# A nanobody against Halomonas Cas2

The target was the CRISPR-associated endonuclease Cas2 from Halomonas, possibly a single domain of it. The site was a largely helical surface, with arginines on one side, glutamates on the other, and aromatic and aliphatic side chains between them. All structures and binding effects described here were computed, not measured.

Target sequence: MAVTGVNWLVCYDIRDSRRLRRVHRCCRHWGMPLQRSVFACALKAEDLGVMIEELRSLMDEGEDDVRLYPIEDLANAIIQGTTRLPLMVESLIRMQQQGIVDDDREPEG

Starting nanobody (VHH): QVQLVESGGGLVQPGRSLRLSCAASGYLSDYFRAAWYRQAPGKQRELVASILDSGRSFYADSVKGRFTISRDNGKNTVYLQMNSLKPEDTAVYYCNVGRRDYWGQGTQVTVSS

Backbone model:
Amino acid sequence: MAVTGVNWLVCYDIRDSRRLRRVHRCCRHWGMPLQRSVFACALKAEDLGVMIEELRSLMDEGEDDVRLYPIEDLANAIIQGTTRLPLMVESLIRMQQQGIVDDDREPEG
Amino acid sequence: QVQLVESGGGLVQPGRSLRLSCAASGYLSDYFRAAWYRQAPGKQRELVASILDSGRSFYADSVKGRFTISRDNGKNTVYLQMNSLKPEDTAVYYCNVGRRDYWGQGTQVTVSS
Repeated sequence: MAVTGVNWLVCYDIRDSRRLRRVHRCCRHWGMPLQRSVFACALKAEDLGVMIEELRSLMDEGEDDVRLYPIEDLANAIIQGTTRLPLMVESLIRMQQQGIVDDDREPEG
Repeated sequence: QVQLVESGGGLVQPGRSLRLSCAASGYLSDYFRAAWYRQAPGKQRELVASILDSGRSFYADSVKGRFTISRDNGKNTVYLQMNSLKPEDTAVYYCNVGRRDYWGQGTQVTVSS
């Protein structure tokens, strides 16, 4: 992987707010947010399998949508709009080297 | 930030069992996910098992059916019950909650005849 070893994009559309929060927290553990409901992940094959099982347990397959797309890297991504590229690049580098830095302590209602 | 202390490792013969403990100093109940990882000499750290706050657990293929992860929020502790141990399970075992960059010293498990 050219920039950080990112090799998966994880995208979701979750219909229920409680399930959405849990899916979001699960994705924050595995990867870095790129935009609303889209995460970049650097995963070994065994990790991908576990992540898929975790996500399946958190979603409702009748209402929700979770998609994982293999990619080669994000080094040549074209970013337009208000999102700043340096923040995304810094986060991807750190994620590849050490994993996710965000604390996932959001309370559950 | 939570502090994590792993314990329960040791030297055992193949086929035996060990139970690892991970004592958390913070708010284990605040984390939706806890996990055990391991790292053998010369290899990268790999996921062994994870458990969600619902109690649902997930396992690497290499340990399915032999290992059981659990959590006890009252004791603020995450456990890994390791049965039918094999030499391939020899590694330093680390627990993790929430932050993937937060690791303790780990606990050594050695399985040898």

Numbering is sequential along each chain, without an antibody numbering scheme. Residues belong to the binder unless marked as the target's. Each variant was built on the running best and replaced it only if predicted to do better.

## The three CDR loops

When F32->P (CDR1) and R100->P (CDR3) were introduced into the starting design, the prediction was looser binding. No reliable pose emerged. F32 had rested on target R25 and C26, while R100 had lain against target H29 and I100 and hydrogen-bonded to the backbone of target H29 and W30. Proline offers neither a broad ring face nor a hydrogen-bond donor, so either edit could have been responsible.

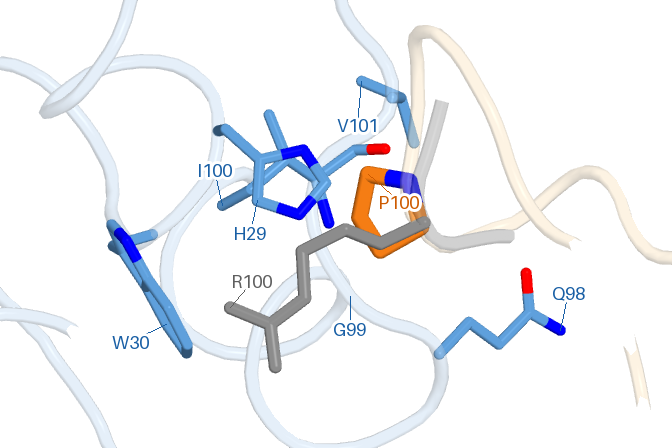
R100->P laid onto the earlier pose near target H29, W30 and I100, with the old side chain gray, the new one orange and target residues blue. These views use one predicted model apiece and draw its polar contacts as dashes; a bond that most other predictions lack is treated as absent in the text.

Under S29->E (CDR1), R56->N (CDR2) and R99->P (CDR3), predicted affinity moved upward. Position 29 made no steady contact either way, N56 only grazed the target S57 that arginine had leaned on, and P99 gave up faint contacts with target V101 and D102. The pose shifted: D30 gained a salt bridge to target R25 and Q44 a hydrogen bond to target D103, while R33 stopped packing against target E54. The benefit may have come from this repositioning. All three edits were carried forward.

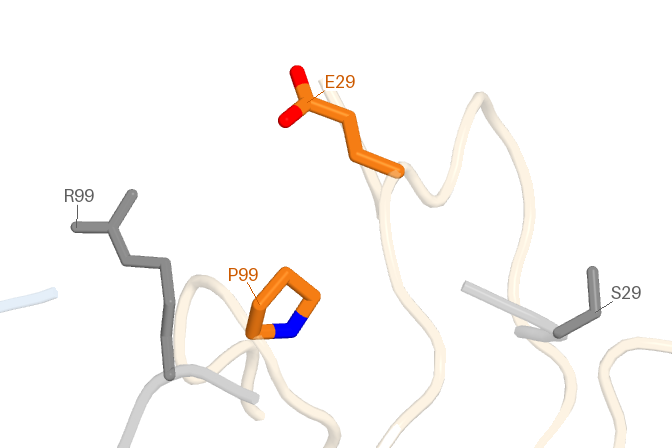
R99->P and S29->E, with the old binder laid onto the new pose and no target residue close enough to draw.

The variant with D30->P (CDR1), S50->D and N56->I (both CDR2) was predicted to perform far worse than the running best. Its placement on the target was unresolved. Proline removed the charge that had paired D30 with target R25, and aspartate put a negative charge where S50 had hydrogen-bonded to target E54. Both seemed likelier costs than losing the light touch of N56 on target S57.

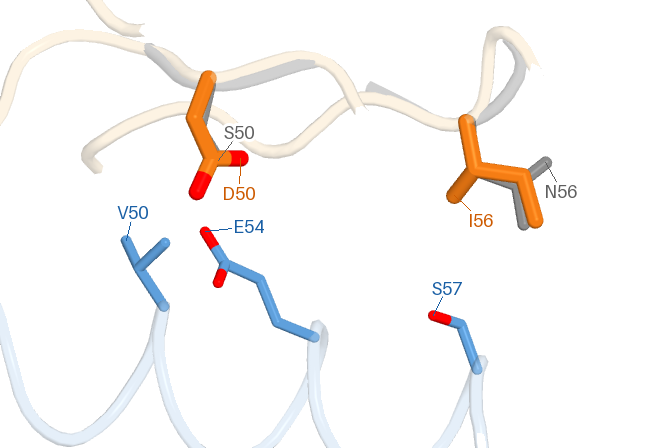
N56->I and S50->D laid onto the earlier pose beside target V50, E54 and S57.

With L28->I (CDR1) and R100->P, the model gave much tighter binding. Neither position touched the target steadily before or after, since R100 had already lost its original contacts. Elsewhere, R33 packed against target E54 again and Q44 lost its bond to target D103. The contacts did not explain a gain this large, though proline may have stiffened CDR3. Its earlier poor showing could therefore have reflected F32->P or the different background. Both edits were kept.

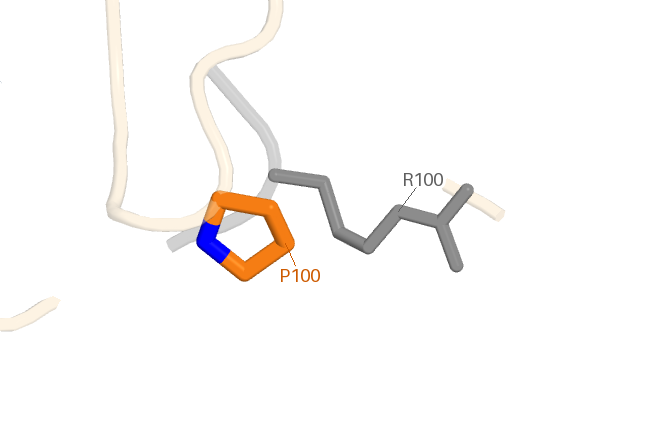
R100->P, with no target residue near enough to be drawn.

## CDR2 and the aromatic contacts

Under S50->R and D53->W, both in CDR2, computed affinity fell sharply. No dependable complex was found. Tryptophan could not replace the salt bridge from D53 to target R22. Arginine might have suited target E54 by charge, but it is far longer than the serine that had bonded there and may not have fitted.

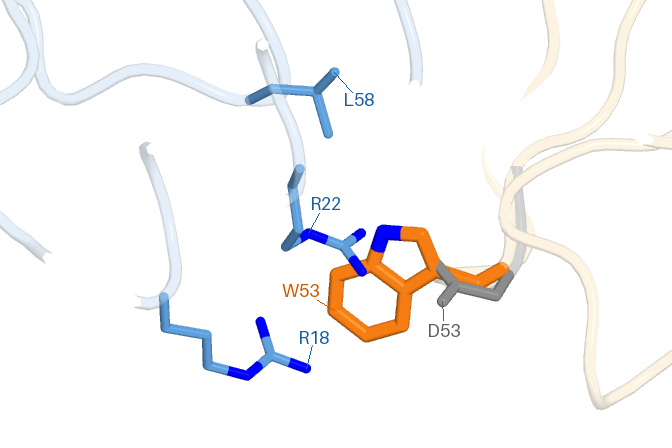
D53->W laid onto the earlier pose near target R18, R22 and L58.

The F32->I, L52->M and F58->R variant was predicted to fall far short of the running best. The model could not place it with confidence. F32 had covered target R22, R25, C26 and L58. In CDR2, L52 had also met target L58, and F58 had lain across target E53, E54 and S57. Removing both rings probably cost too much packing, even with arginine offered to the glutamates.

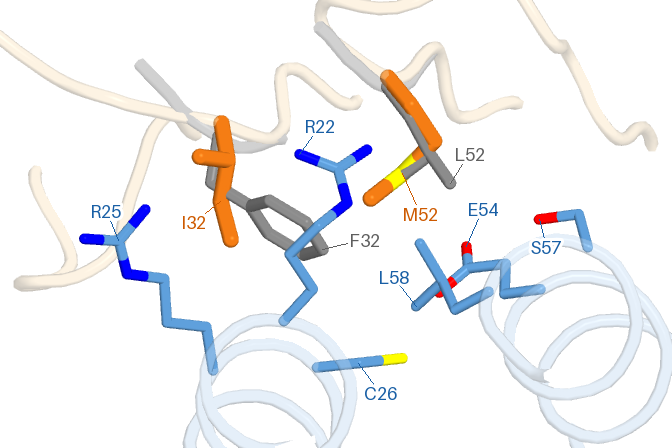
F32->I and L52->M laid onto the earlier pose among target R22, R25, C26, E54, S57 and L58.

Introducing F32->Y, F58->Y and Y59->S (CDR2) loosened predicted binding. In a shifted pose, Y32 kept target C26 and L58 but traded the arginines for packing and a hydrogen bond with target E54. Y58 moved to target E46 and V50, and S59 lost a faint contact with target V50. D30 gained a salt bridge to target R22, but S50 lost its bond to target E54, L47 left target W30, and D61 came close to the like-charged target E46. The added hydroxyls may have found partners at the expense of the existing fit.

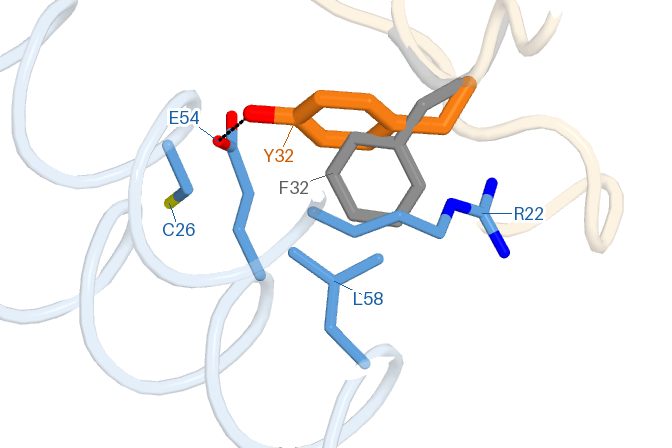
F32->Y near target R22, C26, E54 and L58, with the old binder laid onto the new pose.

## CDR1 and the target's H29 region

Under R33->Y (CDR1), N96->T and P99->E (both CDR3), modelled affinity moved downward. R33 had bridged two helices, hydrogen-bonding to target H29 and forming a salt bridge with target E54. The binder now took a different pose, with Y33 on target M32 and M88, and E99 on target P86 instead of target R25, where proline had come to rest. T96 lost a light contact with target H29. Without the positive charge at 33, the original site plausibly held the binder less well.

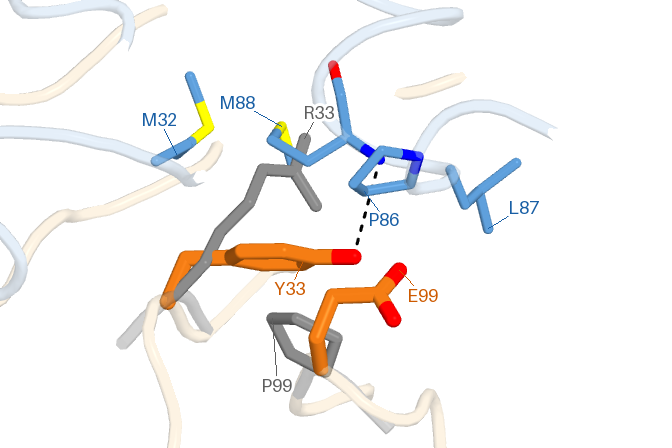
R33->Y and P99->E near target M32, P86, L87 and M88, with the old binder laid onto the new pose.

The R33->G and F58->G variant was expected to perform far worse than the running best. It yielded no trustworthy pose. Glycine stripped away both the arginine spanning target H29 and E54 and the ring covering target E53, E54 and S57, and may also have made both loops floppier.

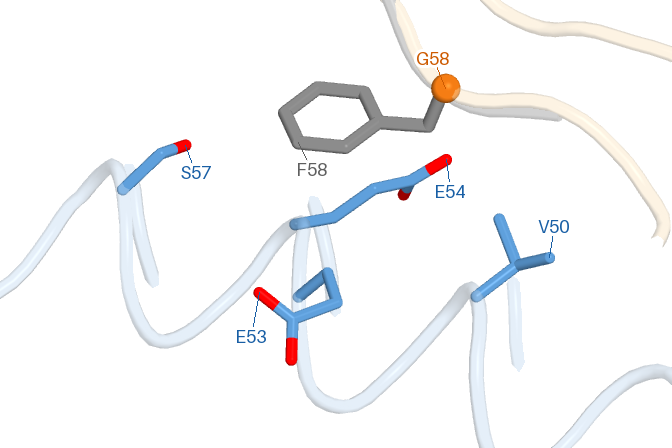
F58->G laid onto the earlier pose beside target V50, E53, E54 and S57.

When F32->M, R33->I and S54->T (CDR2) were introduced, predicted binding became much looser. The binding position was left uncertain. Methionine stayed hydrophobic but lacked the flat face of F32, and isoleucine could reproduce none of the polar bonds of R33. S54 had only brushed target R22, so the CDR1 edits were the likelier cause.

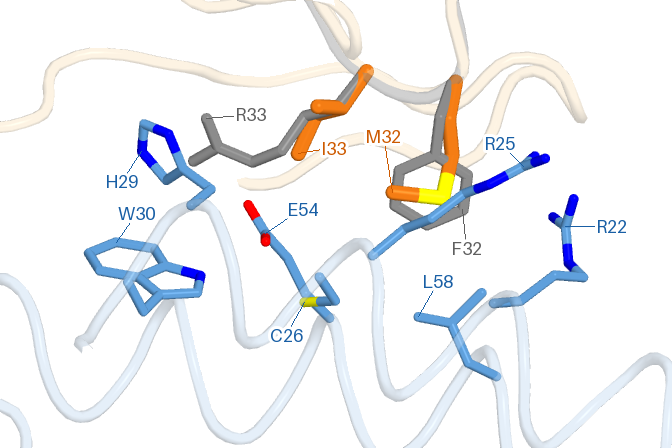
F32->M and R33->I laid onto the earlier pose among target R22, R25, C26, H29, W30, E54 and L58.

Under F32->E, P99->V and D101->N (CDR3), predicted affinity declined. E32 formed a salt bridge with target R22 and still lay against target R25, but no longer reached target C26 or L58. V99 lost target R25. As the pose shifted, target H29 lost its hydrogen bonds to position 101, R33 and framework Y37, and binder E46 approached the like-charged target E46. One new charge pair apparently could not repay these losses.

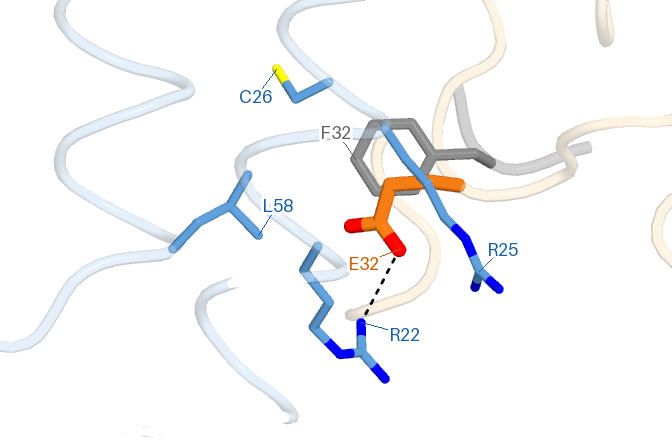
F32->E beside target R22, R25, C26 and L58.

## Binder side chains facing target R22 and E54

The D53->Q, F58->Y and Y59->R variant performed far worse than the running best in the prediction. The binder docked differently: Q53 lay on target M88, Y58 on target W30, and R59 made no steady contact. Neutralizing D53 removed its salt bridge to target R22, which may have helped orient CDR2. For a second time, a variant with tyrosine at 58 had left the patch that phenylalanine covered.

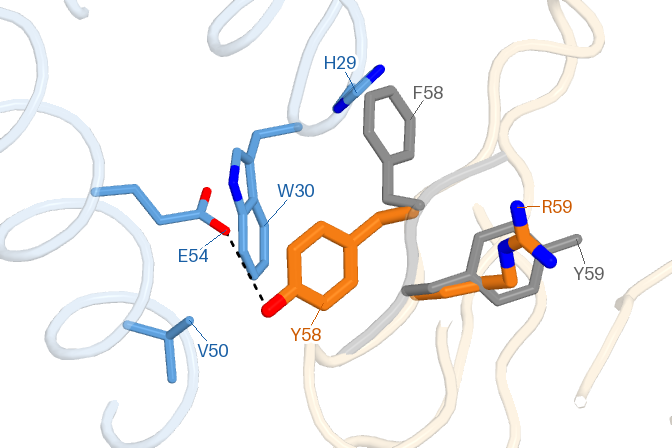
F58->Y and Y59->R near target H29, W30, V50 and E54, with the old binder laid onto the new pose.

With R33->S, S54->T and P99->R, the computed result was much looser binding. T54 packed against target R22 more fully than serine had, but S33 and R99 held no steady contacts. The pose shifted, Y37 and D101 lost contacts with target H29, and the two E46 side chains drew close. Serine was presumably too short to do the bridging work of R33, and arginine at 99 may have been repelled by target R25.

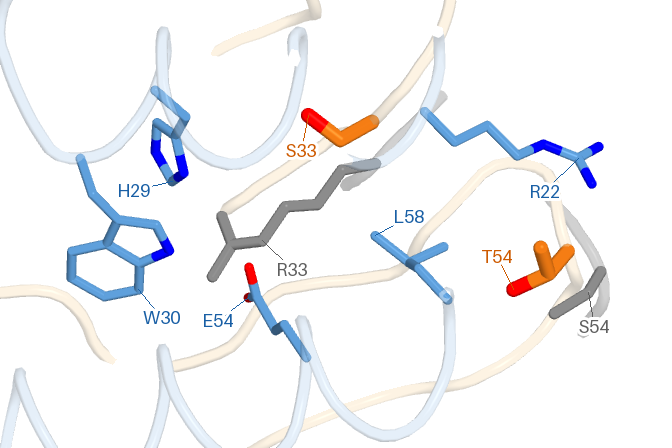
R33->S and S54->T near target R22, H29, W30, E54 and L58.

Under F32->W and F58->N, expected affinity dropped steeply. W32 retained target R22, C26 and L58 but lost target R25, while N58 met only target V50. In the shifted pose, L52 came off target L58 and D61 neared target E46, although D30 paired with target R22. The larger ring may have displaced L52, and the small amide probably could not replace the surface of F58.

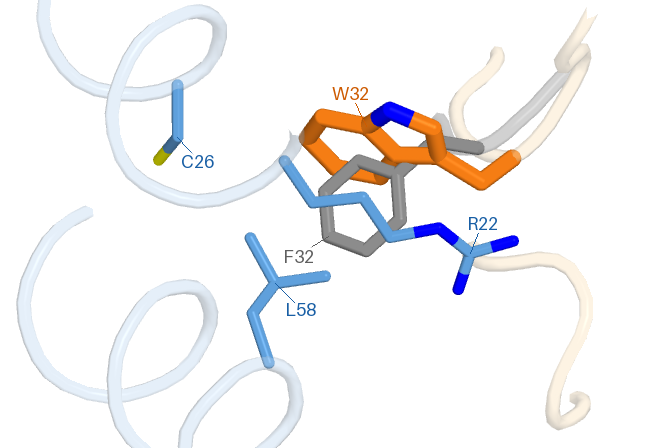
F32->W near target R22, C26 and L58, with the old binder laid onto the new pose.

## The CDR2 turn

The variant with A34->T (CDR1), S54->D and S57->T (CDR2) was predicted to outperform the running best. Where serine had grazed target R22, D54 formed a salt bridge alongside that of D53. R33 also gained packing against target W30. Neither threonine touched the target steadily, making the new charge pair the likeliest explanation, though it was not tested alone. All three edits were carried forward.

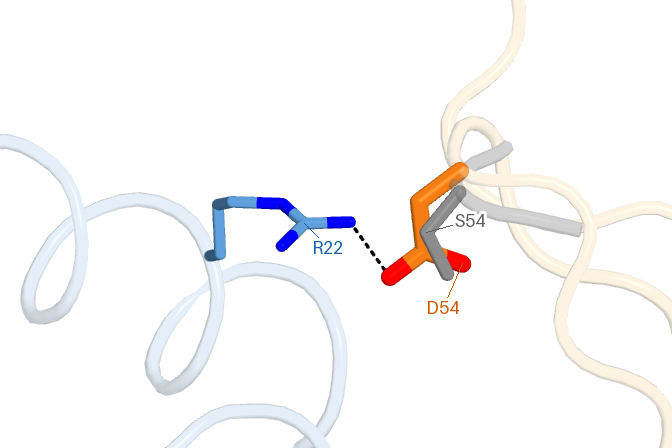
S54->D beside target R22.

Introducing D54->T, N56->I and P99->F gave far looser predicted binding. No convincing pose was obtained. Threonine removed the new salt bridge to target R22, isoleucine put a hydrophobic group at the edge near target S57, and phenylalanine replaced a compact proline that now rested on target R25 and R28. Their separate effects could not be distinguished.

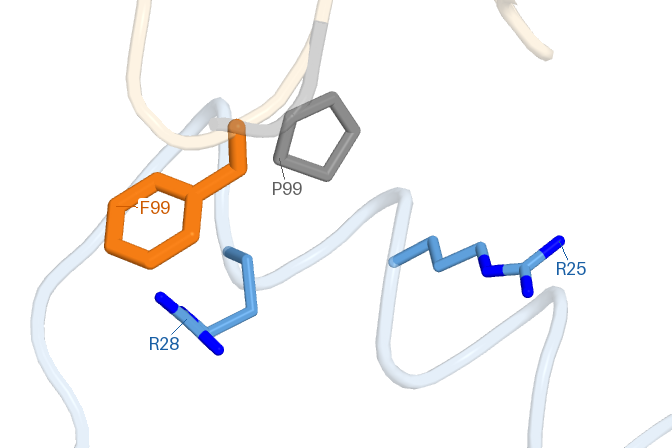
P99->F laid onto the earlier pose beside target R25 and R28.

Under S50->D, D53->E and D54->G, modelled affinity moved far downward. The complex could not be modelled reliably. Glycine deleted one salt bridge to target R22, and glutamate lengthened the side chain making the other. Aspartate at 50 again faced target E54, where repulsion was a plausible cost.

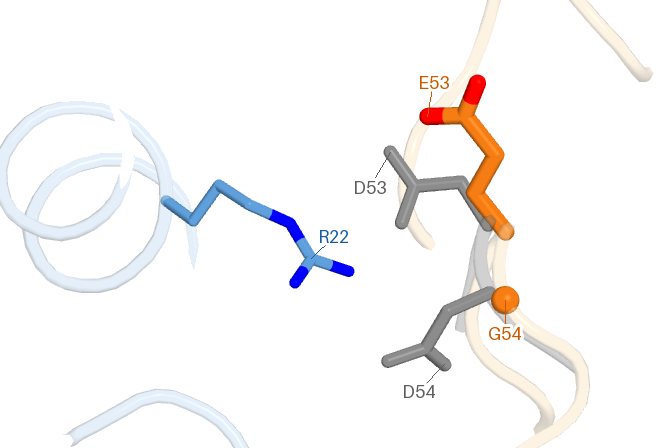
D53->E and D54->G laid onto the earlier pose beside target R22.

## What the target wanted

The overall best design carried L28->I, S29->E, A34->T, S54->D, R56->N, S57->T, R99->P and R100->P. It was predicted to bind far better than the start, with a confidently modelled interface.

Final sequence: QVQLVESGGGLVQPGRSLRLSCAASGYIEDYFRTAWYRQAPGKQRELVASILDDGNTFYADSVKGRFTISRDNGKNTVYLQMNSLKPEDTAVYYCNVGPPDYWGQGTQVTVSS

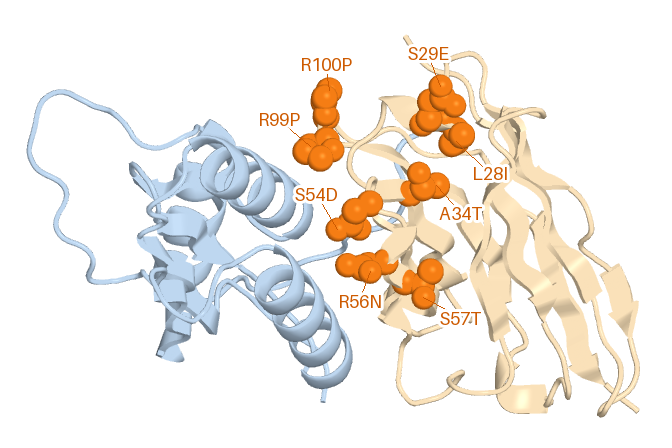
The whole final complex, with the target pale blue, the binder pale orange and side chains that differ from the start as orange spheres.

Because edits always came in groups, preferences at single positions remained inferences. The predictions favored phenylalanine at 32, over target R22, R25, C26 and L58, and at 58, over target E53, E54 and S57, with L52 also on target L58. They favored arginine at 33 to link target H29 and E54, a small neutral hydrogen-bonding serine at 50 for target E54, and aspartates at 53 and 54 for target R22. In CDR3, they favored P99 against target R25 and R28, proline at 100, and D101 joining Y37 in bonding to target H29.

The framework contributed too: L47 packed on target W30 and V50, E46 paired with target K44, and Q44 met target A2 and V3.

The predictions argued against replacing F32, R33 or F58, even swapping those rings for other aromatics. They also disfavored a charged side chain at 50, loss of the acids facing target R22, and poses that brought binder acids near target E46 or broke the bonds around target H29.